Antibody substitutions against an actinomycete STAS domain protein

An arginine stood out from one helix of the target, a STAS domain-containing protein from Actinomycetes, with acidic side chains and a small hydrophobic patch nearby. The binder was an antibody Fv. All structures and binding changes here were computed, and none was checked by measurement.

Target sequence: MSFAVTALPAIAGHRWVCVEGTVDASTAGDVRSVLDGALRPPTRRLTIDLSRARVTDPAGRRCLADMTARAEALGIETSVVDPGRSLPGHAVATPPEPAAASAELALA

Starting Fv: VH: QVQLQQSGPELVRPGVSVKISCKGSGHTSDAEIIHWVRQSHVKSLEWIGVIDTEFGITNYNQRFKGKATMTVDKSSSTAYLELARLTSEDSAIYYCSRRETTLDEYTRYWGQGTTLTVSS VL: DIMLTQSPLSLPVSLGDQASISCRSSQGLLSSNGSYSLEWYLQKPGQSPKLLIYKASNRASGVPDRFSGSGSGTDFILKISRVEAEDLGVYYCFQSFGRQSTFGGGTKLEIK

In silico complex, binder last:
């Protein structure tokens, strides 16, 4: 599995950051760099999507915890999509509705 | 030990600007967030704003936009608060505060305060 | 702005008493991550404020267990189970919900 981290454009002040692959000491810098850009105006709300990510060591967990704490201190409403519970003690956003996966026949 | 050393007291006339410094010592390897807060002799504490020292990203109290400017110098671990067009209402003690958060610990450090007196 | 109203303004106590200090917010402080963006500070005379409680109920590092925070929604309470001389000073609540943080007006804890 290749590693990727992508910040989507802000829509109505909401920015979505998607992480794919393993977050560890070797990839934490890339995550931090993307989140630096994601913390700037016009972002008022940040979602960090870990649904396709694994957070496998303390360095990865610390990176994400530090970045969420930084976002919150800047007044950015922050949530984390973490269905695998990689970040202990944090609120977990409800996973996306699976109805999108079955849409191939819904509107034809 | 994280310590925050602020610049000394200021006595100034109305209409001028002043720049207060807040220099950190100890470690600075984690993400660091500096809050600026003031306290007048009869009022509660007032939040001025917050700055991310790594990237210089700011969030100001709307009451202080145009009055306050927060900056950092990463090379010297020094944060600055500049206050413009001073009036007697700006006389207060100004504090910087820095939060350190680790997985094991939640701690906040404060500077000693900088007394600003604006008098005619 | 979110207003924080503290009561009482002054709380005279004897050493060893239990003390309770209230902070009422003009709106809810529950963040999307399930925590309350409410902190408590103590400022002793001639000193900078010191963090006691974060996220409404968690004690900061080095804060004695006689301090406890509670509350939900808009109503928050700081309790001191047995007041000691070192606890005297002014207590402030602080909210960091959204982009416009504010402090309460303060509650002075003092000897009768």
């Amino acid at each position: 599995m290749s590693f990727a981290v992508t910040a989507l454009p802000a829509i109505a002040g909401h920015r979505w950051v998607c992480v794919e692959g393993t977050v560890d000491a070797s990839t934490a810098g890339d995550v931090r760099s993307v989140l630096d850009g994601a913390l700037r105006p016009p972002t008022r709300r940040l979602t960090i999507d870990l649904s396709r990510a694994r957070v496998t060591d303390p360095a990865g967990r610390r990176c994400l915890a530090d970045m969420t704490a930084r976002a919150e201190a800047l007044g950015i409403e922050t949530s984390v999509v973490d269905p695998g519970r990689s970040l202990p003690g944090h609120a977990v956003a409800t996973p996306p509705e699976p109805a999108a996966a079955s849409a191939e026949l819904a509107l034809a | 030990q994280v310590q925050l050393q602020q610049s000394g007291p200021e006595l100034v006339r109305p209409g001028v600007s002043v720049k207060i410094s807040c220099k950190g010592s100890g470690h600075t390897s984690d993400a660091e967030i500096i809050h600026w807060v003031r306290q007048s002799h009869v009022k509660s504490l007032e939040w001025i704003g917050v700055i991310d020292t790594e990237f210089g990203i700011t969030n100001y109290n709307q009451r202080f936009k145009g009055k306050a400017t927060m900056t950092v110098d990463k090379s010297s671990s020094t944060a600055y608060l500049e206050l413009a067009r001073l009036t007697s209402e700006d006389s207060a003690i100004y504090y910087c505060s820095r939060r350190e958060t680790t997985l094991d610990e939640y701690t906040r450090y404060w500077g000693q305060g900088t007394t600003l007196t604006v008098s005619s | 702005d979110i207003m924080l109203t503290q009561s009482p303004l002054s709380l005279p106590v004897s050493l060893g008493d239990q003390a309770s200090i209230s902070c009422r917010s003009s709106q809810g402080l529950l963040s999307s991550n399930g925590s309350y963006s409410l902190e408590w500070y103590l400022q002793k005379p001639g000193q900078s404020p010191k963090l006691l409680i974060y996220k409404a109920s968690n004690r900061a590092s080095g804060v004695p267990d006689r301090f406890s925070g509670s509350g939900s929604g808009t109503d928050f309470i700081l309790k001191i189970s047995r007041v000691e001389a070192e606890d005297l000073g002014v207590y402030y609540c602080f909210q960091s919900f959204g982009r416009q943080s504010t402090f309460g007006g303060g509650t002075k804890l003092e000897i009768k």

Numbering runs sequentially along each chain. Antibody residues are labelled heavy-chain or light-chain, and the residues they touch are the target's. The arginine, target Arg70, initially formed salt bridges with heavy-chain Asp52 and Glu54. Each trial was compared with the parent, the best design up to then.

1. Heavy-chain I33Y was paired with light-chain R99Q. The isoleucine, in CDR-H1, had rested against target Arg70, Ala73 and Leu74; the CDR-L3 arginine had met Gly75 and hydrogen-bonded to the Thr43 backbone. Following I33Y/R99Q, the target was predicted to be bound less well than by the parent. No reliable pose emerged. Tyrosine may have been too bulky, but either substitution could have been responsible.

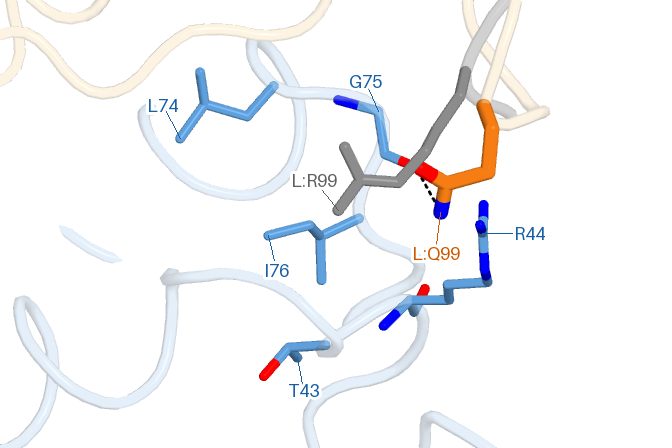
Light-chain R99Q near target Thr43, Arg44 and Gly75, with the old side chain gray, the new one orange and target residues blue. These views use one predicted model apiece and draw its polar contacts as dashes; the description keeps to bonds found in a majority of the models.

2. Heavy-chain F55L, in CDR-H2, came with light-chain R99Y. The phenylalanine had lain against target Asp36 and Arg70, the arginine against Thr43 and Gly75. Built from the parent, this variant was modelled as neither stronger nor weaker. Leucine kept the ring's partners, suggesting aromaticity was dispensable. The tyrosine moved to Arg44 in a shifted pose, and light-chain Asn33 lost its hydrogen bond to Glu72.

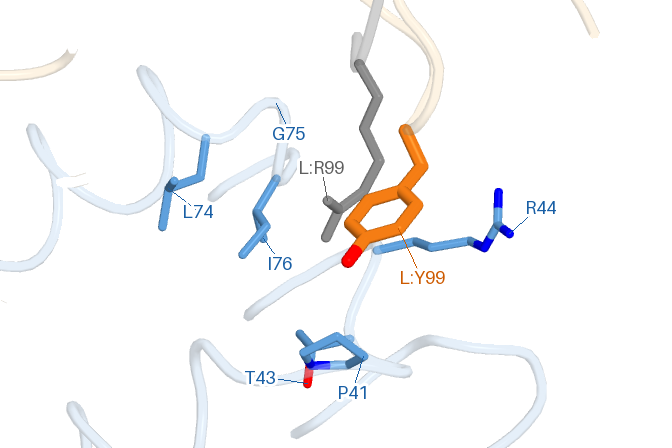
Light-chain R99Y with target Thr43, Arg44 and Gly75.

3. Heavy-chain F55L/T102Y replaced the same phenylalanine on target Asp36 and Arg70, plus a CDR-H3 threonine that grazed Arg62. For predicted binding, the pair was beneficial, and it became the parent. The pose moved, heavy-chain Leu55 settled against Leu39 and Arg70, and light-chain Ser31 took over the Glu72 hydrogen bond from Asn33. Leucine against leucine is a plausible gain, whereas the tyrosine found no stable partner, but neither substitution was tested alone.

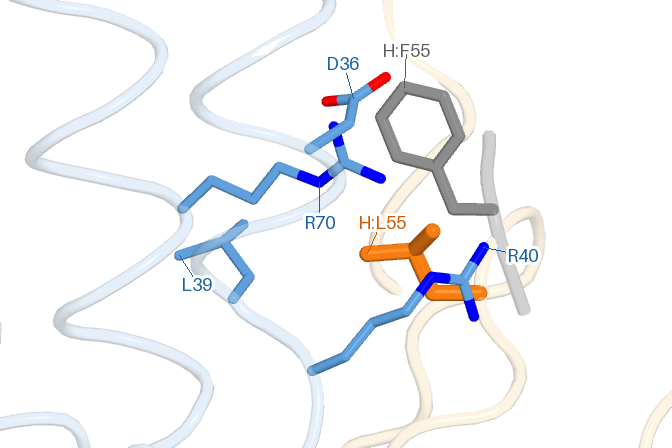
Heavy-chain F55L among target Asp36, Leu39, Arg40 and Arg70.

4. Light-chain R99Y was made alone, the arginine now only brushing target Arg44, Gly75 and Glu77. Following it, the antibody was expected to bind less tightly. The tyrosine leaned on Arg44 and heavy-chain Tyr102 reached Arg62, but the shift separated heavy-chain Leu55 from Leu39 and light-chain Ser31 from Glu72. Those losses probably outweighed the gains.

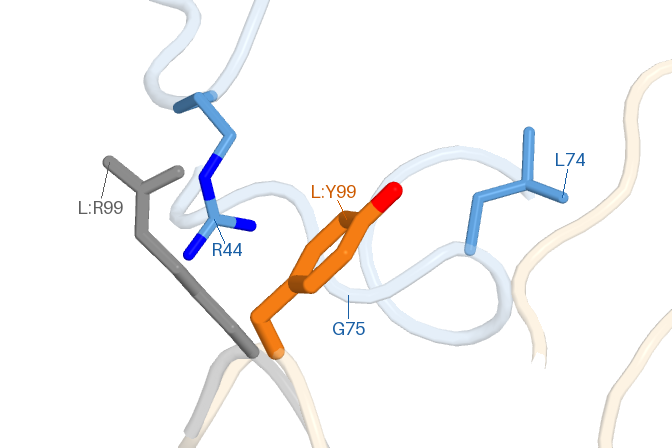
Light-chain R99Y near target Arg44, Leu74 and Gly75, with the old binder laid onto the new pose.

5. Heavy-chain D52T was combined with light-chain S32N. The aspartate had formed a salt bridge with target Arg70, while the CDR-L1 serine skimmed Glu72, Thr78, His90 and their neighbours. Computed recognition of the target was far poorer, with no dependable placement of the antibody. Removing a charge partner of Arg70 is the obvious suspect, though the asparagine may have contributed.

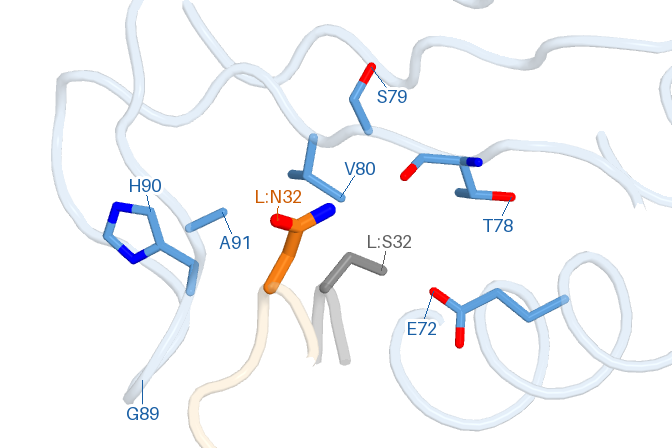
Light-chain S32N laid onto the earlier pose, near target Glu72, Thr78 and His90.

6. Heavy-chain I33M/I57V changed two isoleucines, the first touching target Arg70, Ala73 and Leu74, the second Arg40, Pro41 and Leu74. The target was predicted to be bound about as well as by the parent, which was kept. Methionine retained Arg70 and Leu74, and the shorter valine only Leu74. Nearby packing thinned, but light-chain Ser32 gained a backbone hydrogen bond to Glu72, perhaps compensating.

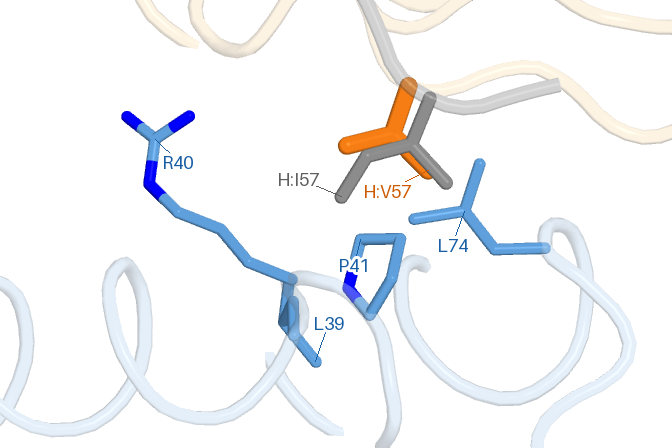
Heavy-chain I57V with target Leu39, Arg40, Pro41 and Leu74.

7. Light-chain N33K/R99Y altered an asparagine loosely adjoining target Ala65, Thr68 and Pro88, and the arginine near Arg44, Gly75 and Glu77. The variant came out neither stronger nor weaker in the model. Lysine formed a salt bridge with Glu72 and tyrosine met Arg44, but the pose shifted, pulling heavy-chain Ile33 and Leu55 off Arg70 as Tyr102 moved in. The salt bridge may have offset the cost that R99Y showed alone.

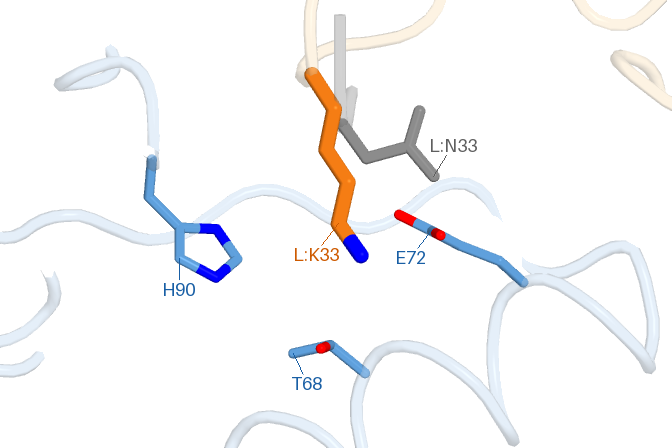
Light-chain N33K near target Thr68, Glu72 and His90, with the old binder laid onto the new pose.

8. Heavy-chain N59S accompanied light-chain S31R. The asparagine had touched target Leu74 and hydrogen-bonded to the Ala73 backbone; the serine had hydrogen-bonded to Glu72. For predicted binding, the pair was neutral. In an altered pose the arginine paired with Glu72, while the shortened residue at heavy-chain 59 lost its hold and Val50 left Leu74. Gain and loss may have cancelled.

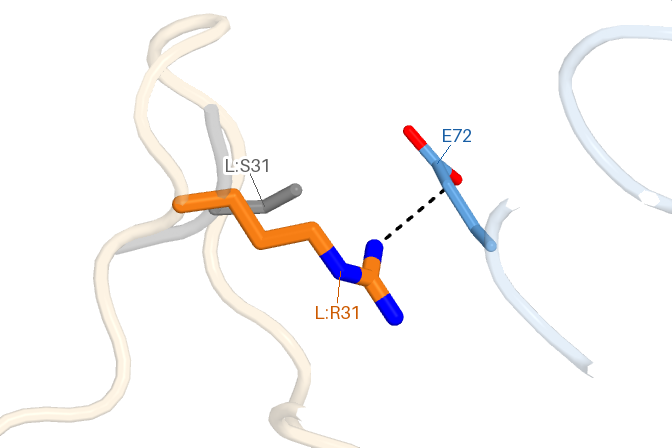
Light-chain S31R and target Glu72, with the old binder laid onto the new pose.

9. Heavy-chain A31D replaced a CDR-H1 alanine that no longer had a steady partner. Following it, the antibody was predicted to bind more tightly, and this became the parent. The aspartate made no lasting contact either, but neighbouring heavy-chain Glu32 gained a salt bridge with target Arg70. The effect was presumably indirect, through loop conformation or local charge.

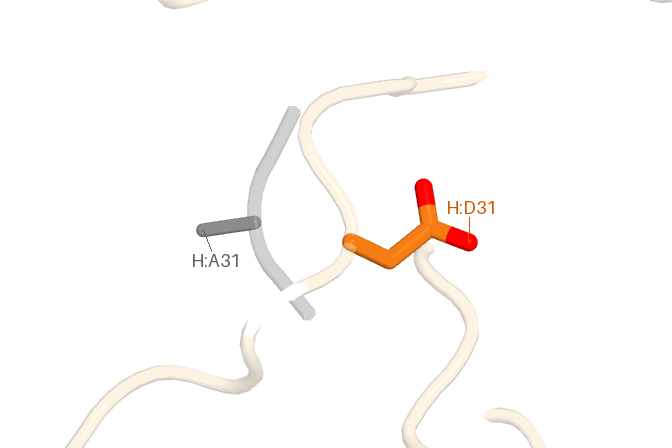
Heavy-chain A31D, with no target residue close enough to be drawn.

10. Heavy-chain T101I changed a CDR-H3 threonine that only grazed target Asp66. Modelled recognition was poorer. The isoleucine pressed against Arg70, the pose shifted, and heavy-chain Glu32 and Ile33 both lost that arginine, salt bridge included. Despite new contacts elsewhere, the hydrophobic side chain seems to have displaced better partners.

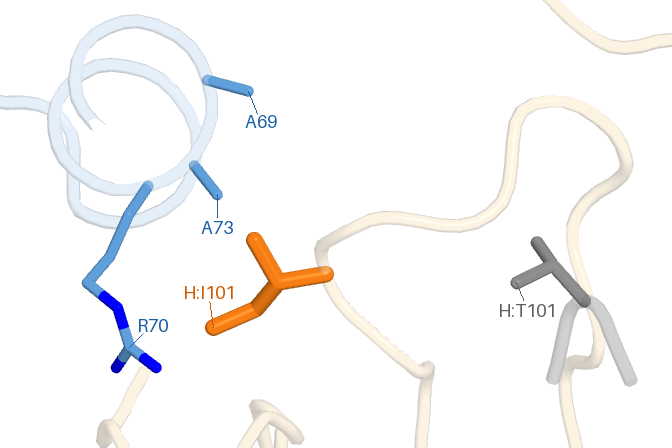
Heavy-chain T101I near target Ala69, Arg70 and Ala73, with the old binder laid onto the new pose.

11. Heavy-chain E32D/L55E shortened the glutamate paired with target Arg70 and charged the leucine lying on Leu39 and Arg70. The target was predicted to be bound far less well, and no credible pose was found. Aspartate might not reach as far, and glutamate would sit poorly between target Leu39 and acidic Asp36, but the two effects were not separated.

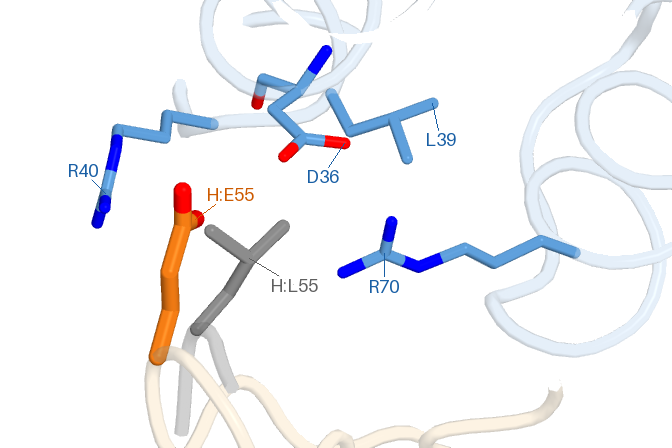
Heavy-chain L55E laid onto the earlier pose, among target Asp36, Leu39, Arg40 and Arg70.

12. Heavy-chain N59Y replaced the CDR-H2 asparagine that touched target Leu74 and bonded to the Ala73 backbone. This variant was computed to be much the weaker binder and could not be placed with confidence. Since serine had been tolerated in trial 8, albeit with a second substitution, excess bulk is a likelier cause than the lost hydrogen bond alone.

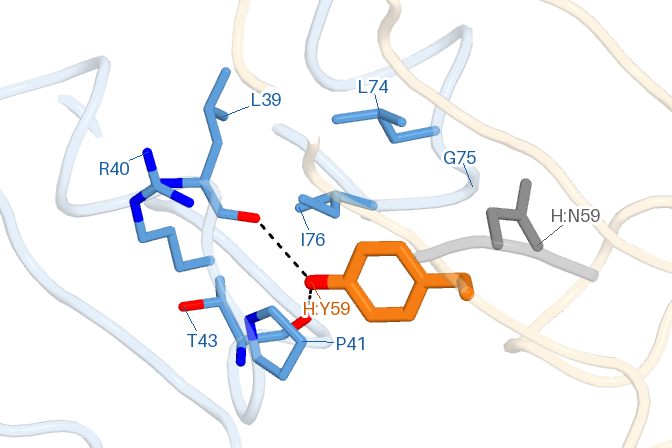
Heavy-chain N59Y near target Pro41, Thr43, Leu74 and Gly75.

13. Heavy-chain L55Q came with light-chain N33H. The leucine had rested on target Leu39 and Arg70, and the asparagine had skirted Thr68, Glu72 and the loop from Pro88 to His90. For predicted binding, the pair was strongly detrimental. Yet glutamine hydrogen-bonded to Arg40 and the Asp36 backbone, while histidine bonded to Glu72 and touched Thr68 and His90. These gains do not explain the result; losing the leucine's nonpolar packing might.

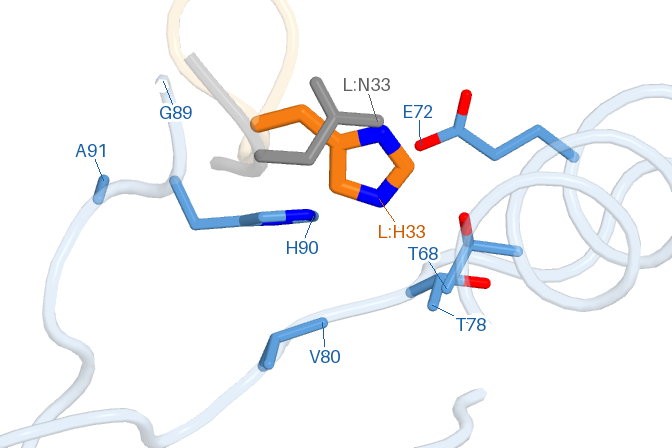
Light-chain N33H with target Thr68, Glu72 and His90.

14. Heavy-chain E32D/I33V shortened both the glutamate paired with target Arg70 and the isoleucine spanning Arg70, Ala73 and Leu74. The antibody was expected to bind far less tightly, and its position was uncertain. Both substitutions look conservative, but trimming adjacent side chains may have left Arg70 poorly enclosed. E32D also featured in trial 11, making it suspect without isolating it.

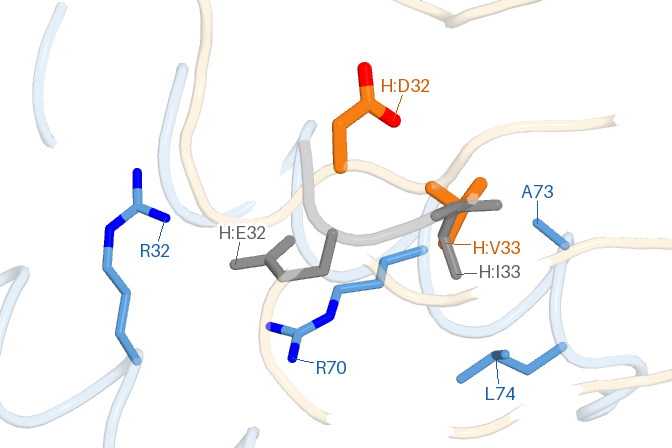
Heavy-chain E32D/I33V near target Arg32, Arg70, Ala73 and Leu74.

15. Light-chain S101M replaced a CDR-L3 serine with no consistent target contact. Predicted recognition was far poorer. Methionine reached target Ala73 and the pose shifted, adding contacts from heavy-chain Ile57 to Leu39 and light-chain Asn33 to Glu72. The contacts offer no explanation, though the longer side chain may have crowded the antibody's own loops.

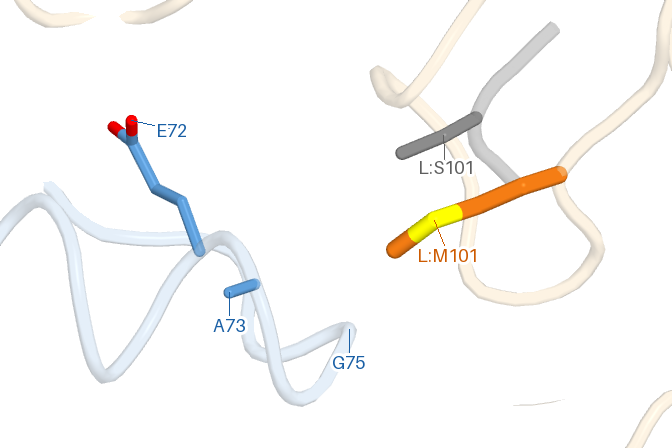
Light-chain S101M beside target Glu72, Ala73 and Gly75.

16. Heavy-chain E32P/T101N changed the glutamate paired with target Arg70 and the threonine near Asp66. The target was predicted to be bound better, and the variant became the parent. Proline still lay against Arg70, and heavy-chain Glu54 now supplied a salt bridge to it, despite approaching like-charged Asp36. The asparagine hydrogen-bonded to Arg62 through both backbone and side chain. Those bonds or a stiffer CDR-H1 could account for the gain.

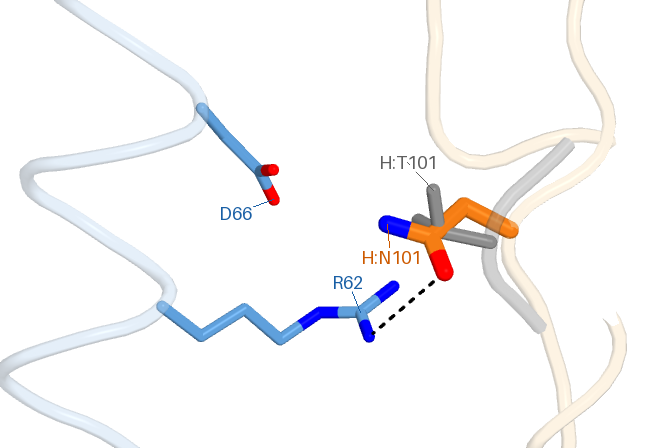
Heavy-chain T101N with target Arg62 and Asp66.

17. Heavy-chain Y106S replaced a CDR-H3 tyrosine that had no steady target contact. The variant was modelled as much the weaker binder. Serine found no partner either, but the pose shifted, breaking the heavy-chain Arg99 salt bridge with target Asp66 and the hydrogen bonds from heavy-chain Asn59 to Ala73 and light-chain Ser31 to Glu72. The ring had probably supported the loop from behind.

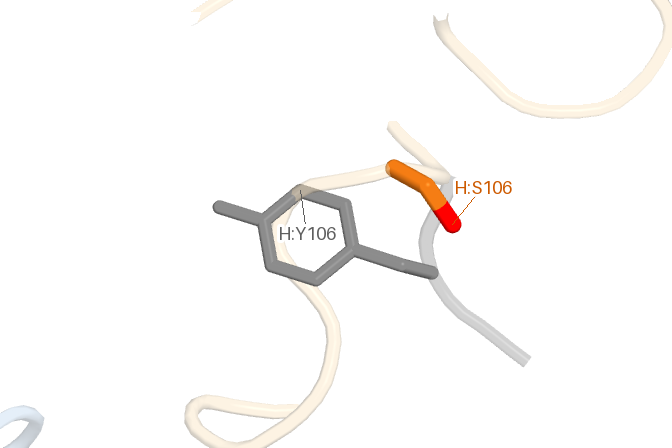
Heavy-chain Y106S, with no target residue near enough to be drawn.

The best design was that of trial 16, carrying heavy-chain A31D/E32P/F55L/T101N/T102Y and the original light chain. Its predicted binding was far better than the start's, with moderate confidence in the modelled interface.

Final Fv: VH: QVQLQQSGPELVRPGVSVKISCKGSGHTSDDPIIHWVRQSHVKSLEWIGVIDTELGITNYNQRFKGKATMTVDKSSSTAYLELARLTSEDSAIYYCSRRENYLDEYTRYWGQGTTLTVSS VL: DIMLTQSPLSLPVSLGDQASISCRSSQGLLSSNGSYSLEWYLQKPGQSPKLLIYKASNRASGVPDRFSGSGSGTDFILKISRVEAEDLGVYYCFQSFGRQSTFGGGTKLEIK

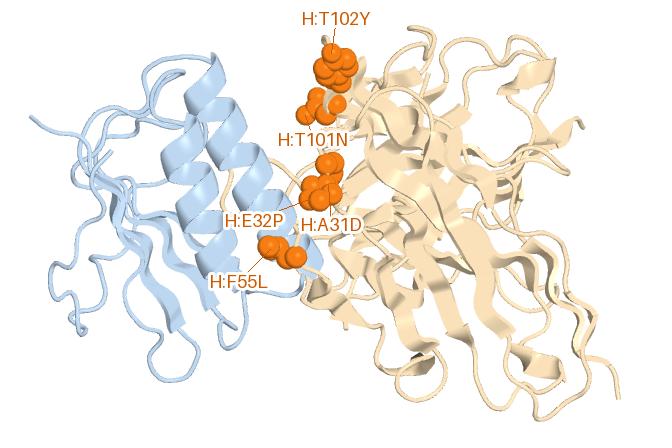
The final complex, with the target pale blue, the binder pale orange and side chains that differ from the start as orange spheres.

The predictions favored enclosing target Arg70 with both charge and packing: acids at heavy-chain 52 and 54, and nonpolar Pro32, Ile33 and Leu55. The target's Leu39, Ala73 and Leu74 suited medium aliphatic side chains at heavy-chain 33, 50, 55 and 57, with a compact polar residue at 59. Around that core, they favored heavy-chain Asn101 facing Arg62, heavy-chain Arg99 facing Asp66, and a hydrogen-bond donor such as light-chain Ser31 facing Glu72. Added positive charge near Glu72 gave no net gain in the pairs tried.

They disfavored tyrosine at heavy-chain 59 or light-chain 99, isoleucine at heavy-chain 101 and methionine at light-chain 101. Polar residues at heavy-chain 55, aspartate at 32, tyrosine or valine at 33 and threonine at 52 also fared badly, though only in combinations. Finally, they favored keeping heavy-chain Asp31 and Tyr106, which mattered without any steady contact with the target.